Designing a helical minibinder against a bacterial GAF domain-containing protein

The surface this binder covers is a helical patch on a bacterial GAF domain-containing protein, where a strip of nonpolar side chains, mostly leucines, runs alongside several acidic residues. All structures and binding outcomes here come from computation, and none has been measured.

Target sequence: MINPNDPNDPNEVERLAALHRYGVLDTPAEEAFDRITRLAQSALRVPIVLVSLIDENRQWFKSKQGLDTPETARDISFCTHAIQQNEPLIITDALEDSRFRSNPLVTGAPNIRFYVGVPLRTPDGHNIGTLCAIDQKPRELTDDHIHILRDLASLVMDELELRRLAANAA

Starting binder, 63 residues: MSKEEERELKIRILEQQLKIPSKLLGIIIQIFSLAGDEKGVEETKRKYVEMKEFFKEELEKLR

Predicted starting complex, target first:
Amino acid sequence: MINPNDPNDPNEVERLAALHRYGVLDTPAEEAFDRITRLAQSALRVPIVLVSLIDENRQWFKSKQGLDTPETARDISFCTHAIQQNEPLIITDALEDSRFRSNPLVTGAPNIRFYVGVPLRTPDGHNIGTLCAIDQKPRELTDDHIHILRDLASLVMDELELRRLAANAA
Amino acid sequence: MSKEEERELKIRILEQQLKIPSKLLGIIIQIFSLAGDEKGVEETKRKYVEMKEFFKEELEKLR
Repeated sequence: MINPNDPNDPNEVERLAALHRYGVLDTPAEEAFDRITRLAQSALRVPIVLVSLIDENRQWFKSKQGLDTPETARDISFCTHAIQQNEPLIITDALEDSRFRSNPLVTGAPNIRFYVGVPLRTPDGHNIGTLCAIDQKPRELTDDHIHILRDLASLVMDELELRRLAANAA
Repeated sequence: MSKEEERELKIRILEQQLKIPSKLLGIIIQIFSLAGDEKGVEETKRKYVEMKEFFKEELEKLR
């Protein structure tokens, strides 16, 4: 099986190039993204919502609600799994998932139990990160909540595209 | 960049700027509707109309 996290994988090279073209990594927080994460947090009533971007070796947060750390190592992120598919990754209880029950983010702070990650897909088809929502208790989502999250993830991508266009104008 | 390329980029930026709040207000309407907040739905729809008129006027200036 080809490992999509392999740094020499041509698909991973192209994905990282797509991410880096936005020039968004290591930039200050911006209201454009924070209003999206606040709205998702309010709509789902969850303690943690993130705009998470998966760089070569780290998960970096352009926007974060309910979490103080700016990044994690990539190999412990749930988002690294979520970007391998186009459908949302939904984990109703991380303690019952063999991939995650021993994960440091589950066994220690922030003690994740519920995770949903909606891929942030570029116009040229690369999943560069997620809009994700996290709870410290198990949850199941309604179809309406999944629909709202998909629309908000689309809005995150629209904001990234606007940033890129505006940078080209400068 | 030529003057025509600059104008085209400004139009693309303004179109993107209209698209974002249009989607955002639609999502907010959906959230208010799910909560049964009819005042929130109505007020958000009014903001949507005002926003569209503003962007229509700004786009016409670039013609």

The binder lays its first helix along this strip. Its Leu9, Ile13, Gln16 and Gln17 cover the region from target Leu162 to Ala169. In the middle, binder Ile20 and Leu24 meet target Leu155, while binder Lys19 and Lys23 form salt bridges with target Asp158. Farther along, binder Ile28 and Ile31 rest against target Leu39. Each candidate is made from, and compared with, the parent sequence, meaning the best design so far. Replacements are always in the binder.

The first candidate combines Lys3→Glu with Ile27→Thr and is predicted to bind more weakly. Position 3 has no lasting contact with the target in either form. Ile27 lies against target Asp151 and Leu152, whereas the smaller, more polar threonine reaches only Leu152. Either reduced packing or the charge reversal at position 3 could be responsible, and the starting design remains the parent.

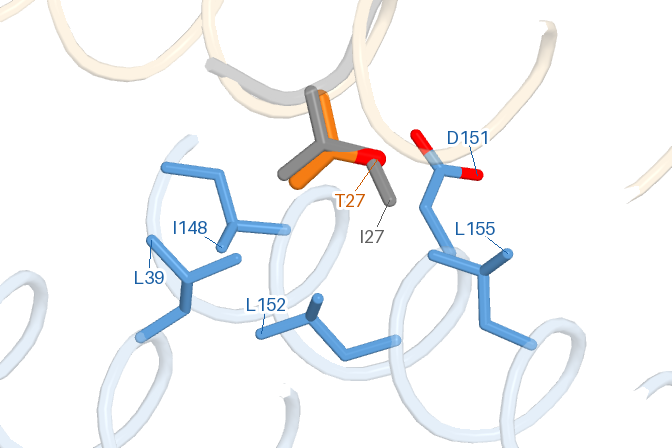
Ile27→Thr near target Asp151 and Leu152, with the old side chain in gray, the new one in orange and target residues in blue. Dashes in these pictures mark polar contacts in a single prediction; only those that persist from model to model count as bonds in the text.

Gln16→Trp with Leu24→Tyr is predicted to be deleterious. Tryptophan spreads over target Asp158, Glu161, Leu162 and Leu165 but gives up glutamine's hydrogen bond to the Asp158 backbone. Tyrosine keeps target Leu155 and adds Leu39. Meanwhile, binder Ile13 and Gln17 lose their contacts with target leucines, so the large rings may gain local packing at their neighbors' expense.

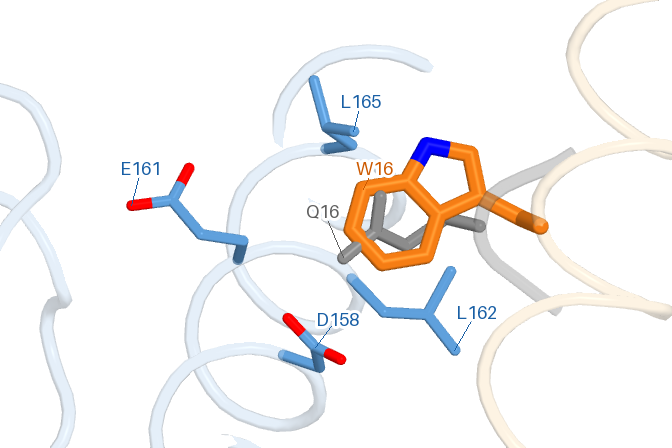
Gln16→Trp beside target Asp158, Glu161, Leu162 and Leu165.

A candidate carrying Ile20→Leu and Leu34→Arg is expected to be a much weaker binder. In the parent, Ile20 sits centrally among target Leu155, Asp158, Glu159 and Leu162, and Leu34 touches target Asp144. The candidate has no reliably modelled placement, so its contacts cannot be read. The central site may need isoleucine's particular branching, but the arginine cannot be ruled out as the cause.

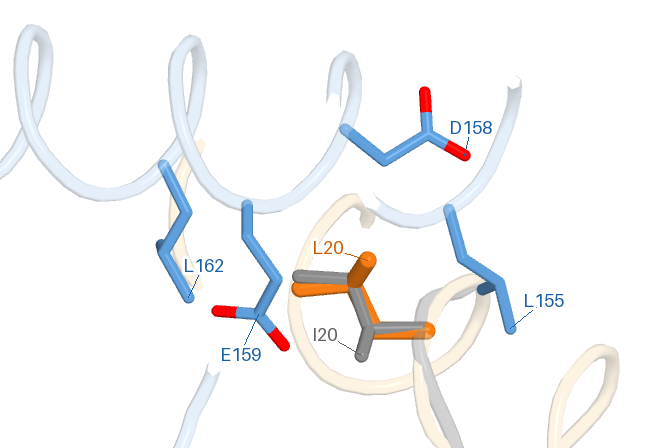
Ile20→Leu with target Leu155, Asp158, Glu159 and Leu162.

Glu15→Arg together with Gln16→Phe is predicted to strengthen binding. Position 15 has no steady hold on the target before or after. Phenylalanine forfeits the backbone hydrogen bond but lies across target Asp158, Glu161, Leu162 and Leu165. Its ring plausibly suits the leucines and the carbon portions of the acidic side chains, although arginine could also help through general attraction to an acidic surface. This candidate becomes the parent sequence.

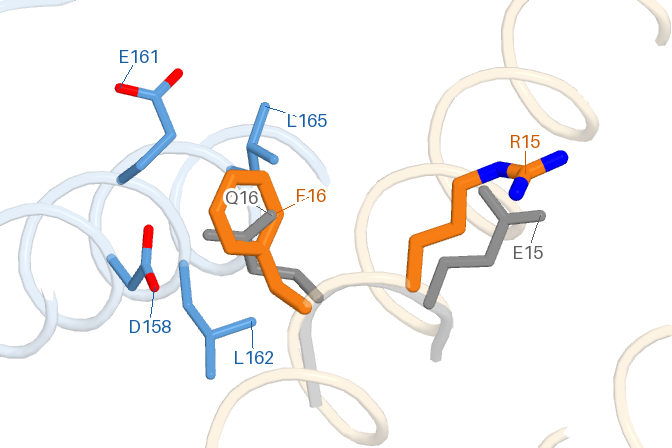
Gln16→Phe and Glu15→Arg, shown with target Asp158, Glu161, Leu162 and Leu165.

Pairing Phe16→Gln with Gln30→Lys is predicted to weaken binding. Glutamine at 16 recovers its hydrogen bond to the target Asp158 backbone but does not reach Leu165. Gln30 only grazes target Ile148 and Asp151, while lysine forms a salt bridge with Asp151. The two polar gains apparently fail to make up for the ring.

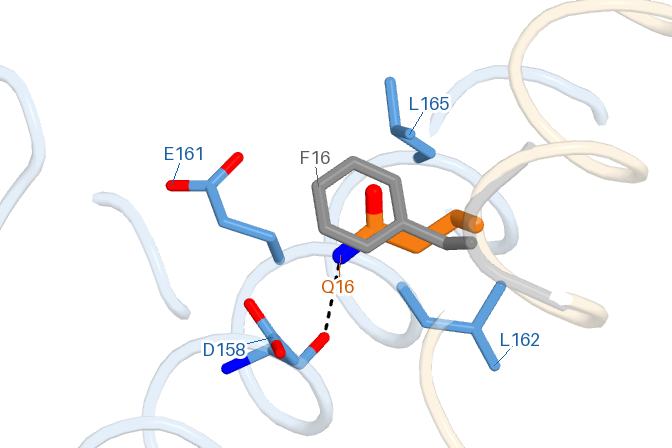
Phe16→Gln next to target Asp158, Glu161, Leu162 and Leu165.

Lys19→Tyr and Ile31→Leu together are predicted to destabilize the complex. Tyrosine still touches target Asp158 but cannot replace lysine's salt bridge to it. Leucine at 31 meets the same target residues as isoleucine: Leu39, Ala43 and Ile148. The lost charge pair is the more visible explanation, though leucine's different shape may also matter.

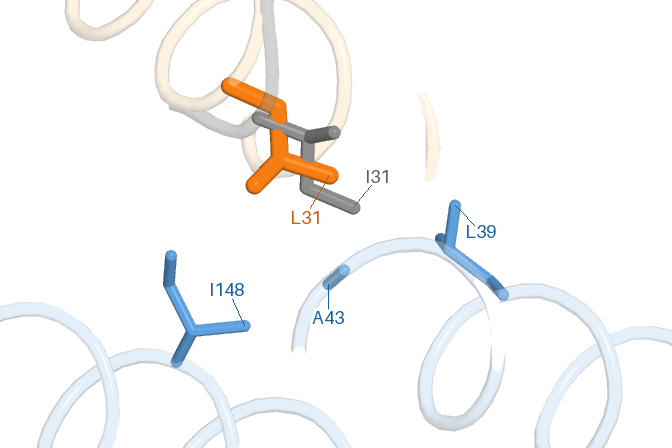
Ile31→Leu among target Leu39, Ala43 and Ile148.

With Leu9→His and Phe16→Gln, the design is predicted to bind more weakly. Leu9 covers target Leu165, Asn168 and Ala169, of which histidine keeps only Ala169. Glutamine again trades the ring for a backbone hydrogen bond. Binder Arg12 and Ile13 also come away from target Leu165, and binder Lys19 loses its salt bridge, suggesting that this end of the helix benefits from nonpolar side chains.

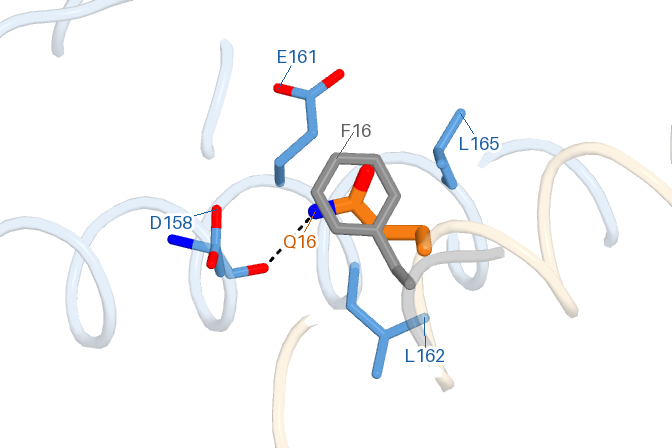
Phe16→Gln and the surrounding target Asp158, Glu161, Leu162 and Leu165.

Met1→His plus Ile20→Arg is predicted to be strongly deleterious. Position 1 loses only a glancing contact with target Asn168. Arginine at 20 keeps target Leu155, Glu159 and Leu162 and even forms a salt bridge with Glu159, but drops Asp158, while binder Leu9 and Arg12 lose target Leu165. A long, charged side chain probably fits poorly between the central leucines.

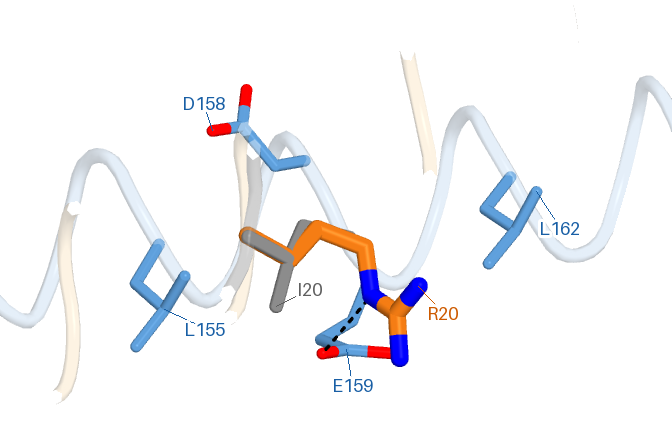
Ile20→Arg amid target Leu155, Asp158, Glu159 and Leu162.

The candidate with Ile13→Tyr and Ile31→Val is predicted to bind far more weakly. Position 13 switches from target Leu165 to Leu162, and binder Leu9 and Arg12 lose Leu165 too. The shorter valine retains target Ala43 but no longer reaches Leu39 or Ile148. Although binder Ile27 picks up Leu39, packing thins at both ends of the interface, which may explain the size of the loss.

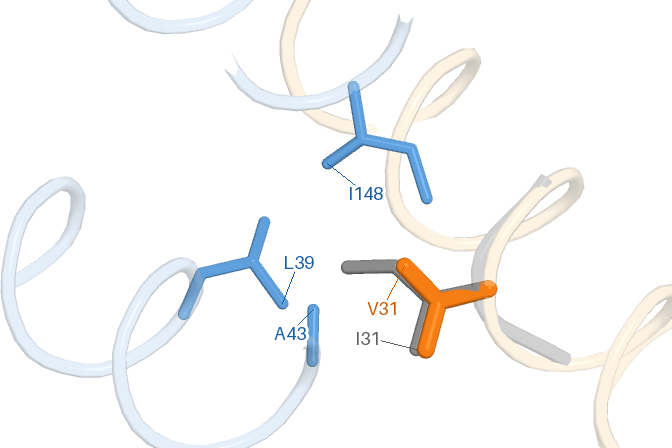
Ile31→Val with target Leu39, Ala43 and Ile148.

Introducing Ile13→Glu and Ile27→Arg is predicted to destabilize the complex greatly. Glutamate loses isoleucine's contact with target Leu165. Arginine leaves target Leu152 for His147, Ile148 and a salt bridge with Asp151, and the binder as a whole sits differently. Placing charges at two leucine-facing positions seems to undo the original fit.

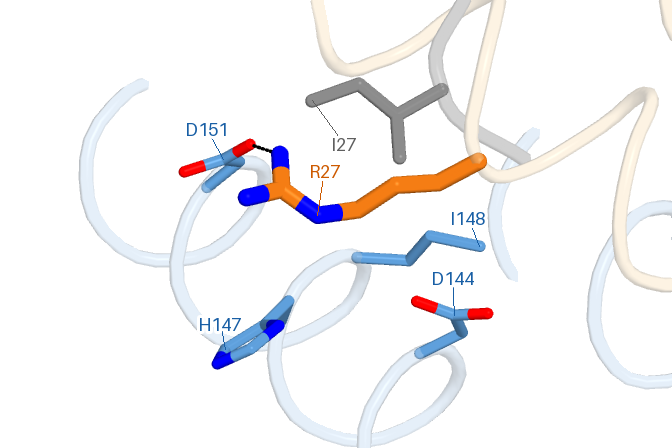
Ile27→Arg near target Asp144, His147, Ile148 and Asp151, with the parent binder superimposed on the new pose.

Ile13→Phe with Gln17→Met is expected to give a much weaker binder. The parent's residues lie against target Leu165 and Leu162, respectively. No dependable arrangement emerges for the candidate, so contacts cannot explain the result. Crowding by a ring at 13 is one possibility.

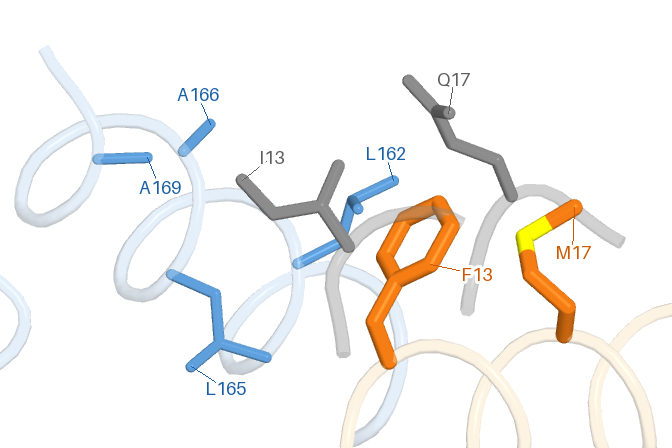
Ile13→Phe and Gln17→Met, shown with target Leu162, Leu165, Ala166 and Ala169.

Combining Gln17→Ile and Gln30→Tyr is predicted to weaken binding sharply. Gln17 normally rests on target Leu162, and Gln30 brushes target Ile148 and Asp151. The new complex is too uncertain to interpret. Both candidates with a nonpolar residue at 17 fare badly, but neither isolates that replacement.

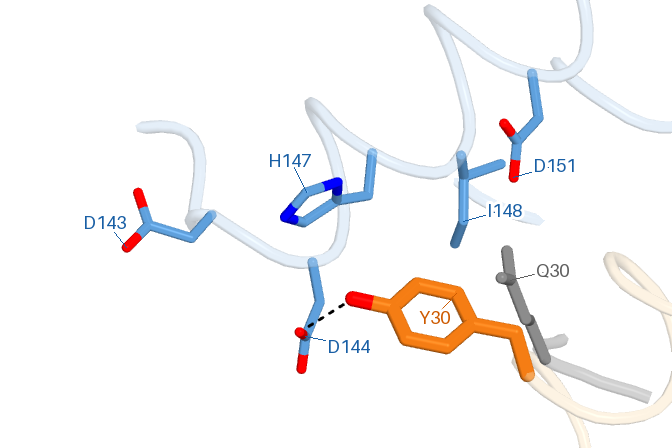
Gln30→Tyr with target Asp144, His147, Ile148 and Asp151.

Ile31→Leu alongside Leu34→His is predicted to be deleterious. Leucine at 31 keeps target Leu39 and Ala43 but loses Ile148. Where Leu34 covers target Asp144 and Ile148, histidine only skims Asp144, and binder Ile28 also loses target Leu39. Poorer nonpolar coverage at this end is the likely cost.

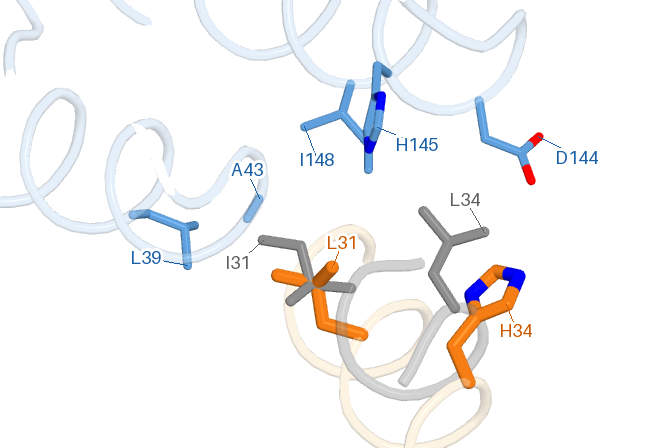
Ile31→Leu and Leu34→His near target Leu39, Ala43, Asp144 and Ile148.

A candidate with Arg12→Trp and Ile27→Arg is predicted to bind much more weakly. Arg12 touches target Leu165 while lying near the like-charged target Arg164, and Ile27 contacts target Asp151 and Leu152. The candidate cannot be placed with confidence. Arginine at 27 has now appeared in two large losses, which casts suspicion on it without clearing the tryptophan.

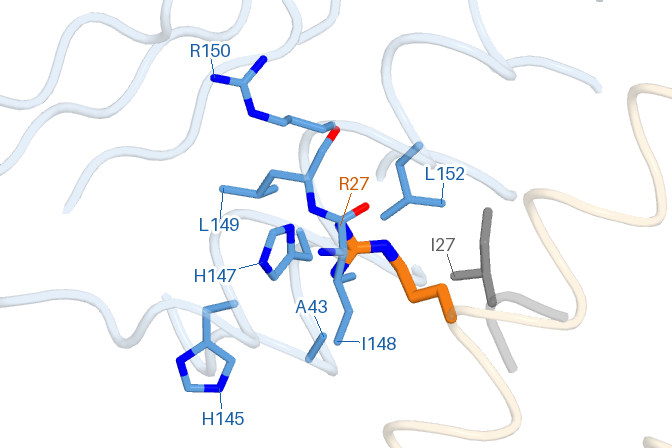
Ile27→Arg near target His147, Ile148 and Leu152, with the candidate superimposed on the parent's pose.

Pro21→Glu with Ile27→Thr is predicted to stabilize the complex. Proline makes no lasting target contact, whereas glutamate forms a salt bridge with target Arg35. Removing a proline from mid-helix may also steady the binder. Threonine again keeps only target Leu152. Elsewhere, binder Arg12 moves away from target Arg164, and binder Phe16 loses target Leu165. Since Thr27 was earlier part of a losing pair, Glu21 is the likelier source of the gain, though it is not tested alone. Both replacements enter the parent sequence.

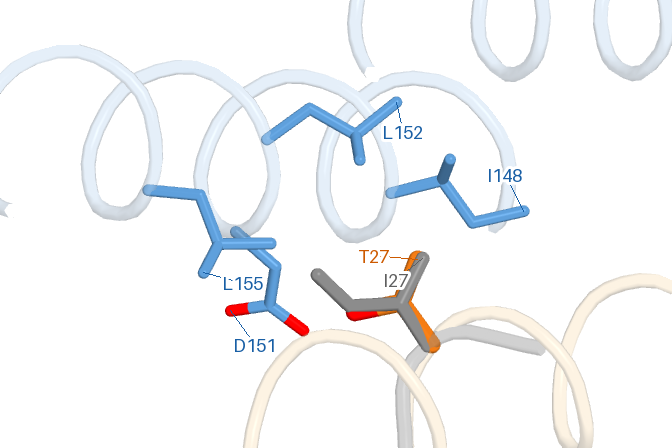
Ile27→Thr beside target Ile148, Asp151, Leu152 and Leu155.

Leu9→Lys plus Ile13→Leu is predicted to be about neutral. Lysine retains target Ala169 but loses Leu165, while leucine at 13 keeps target Leu165 and adds Ala166. Binder Gln17 loses target Leu162. These small shifts may roughly cancel, and the parent stays as it is.

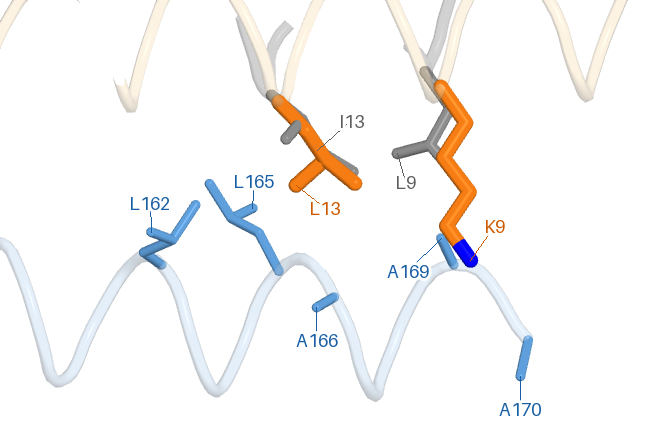
Ile13→Leu and Leu9→Lys with target Leu162, Leu165, Ala166 and Ala169.

Together, Leu24→His and Leu34→Ala are predicted to weaken binding greatly. Leu24 spans target Arg35, Leu39 and Leu155, but histidine keeps only Arg35. Alanine is too short to hold target Ile148 and scarcely reaches Asp144. Both replacements remove nonpolar packing, so both may contribute.

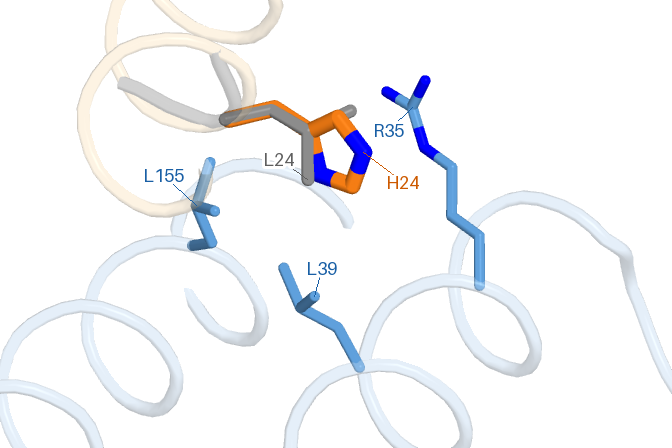
Leu24→His near target Arg35, Leu39 and Leu155.

The candidate bearing Phe16→Lys and Thr27→Trp is expected to be a weaker binder. Lysine forms a salt bridge with target Asp158 and lies along Glu161, Leu162 and Leu165. Tryptophan leaves target Leu152 for His147, Ile148 and Asp151, hydrogen bonding to the last. However, binder Lys23 loses its links to target Ser154 and Asp158, and binder Leu34 loses target Asp144. The new interactions appear to displace existing ones.

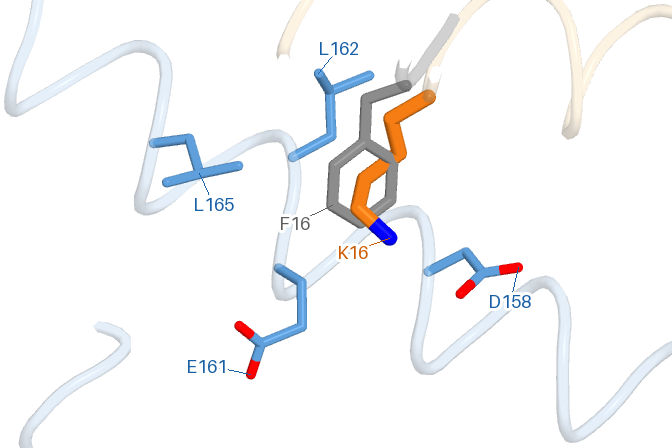
Phe16→Lys beside target Asp158, Glu161, Leu162 and Leu165.

The best design overall carries Glu15→Arg, Gln16→Phe, Pro21→Glu and Ile27→Thr. It is predicted to bind much more tightly than the starting binder, and its interface is modelled with confidence.

Final binder: MSKEEERELKIRILRFQLKIESKLLGTIIQIFSLAGDEKGVEETKRKYVEMKEFFKEELEKLR

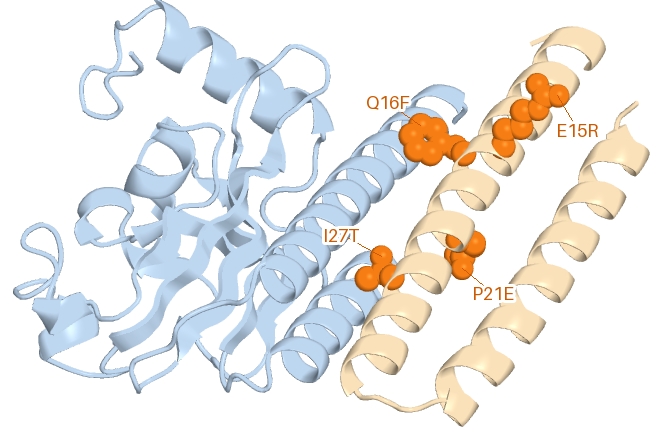
The final complex, with the target in pale blue, the binder in pale orange and the side chains that differ from the start as orange spheres.

For this target, the predictions favor a helix with a continuous face of medium-sized nonpolar side chains. Binder Ile20 sits between target Leu155 and Leu162, while binder Leu24, Ile28, Ile31 and Leu34 together cover target Leu39, Ala43 and Ile148. At the other end, they favor phenylalanine at binder position 16 and isoleucine or leucine at 13, against target Leu162 and Leu165. Charged residues suit the flanks, with binder Lys19 and Lys23 paired to target Asp158 and binder Glu21 to target Arg35. A compact residue such as threonine suffices at binder position 27.

Because replacements came in pairs, the warnings about individual binder positions are inferences. The predictions lean against changing Ile20, Ile31 or Gln17, against rings or charge at 13, against bulky residues at 27, and against small or polar substitutes for the leucines at 24 and 34. They favor a new salt bridge when it leaves the central nonpolar packing and the existing charge pairs in place.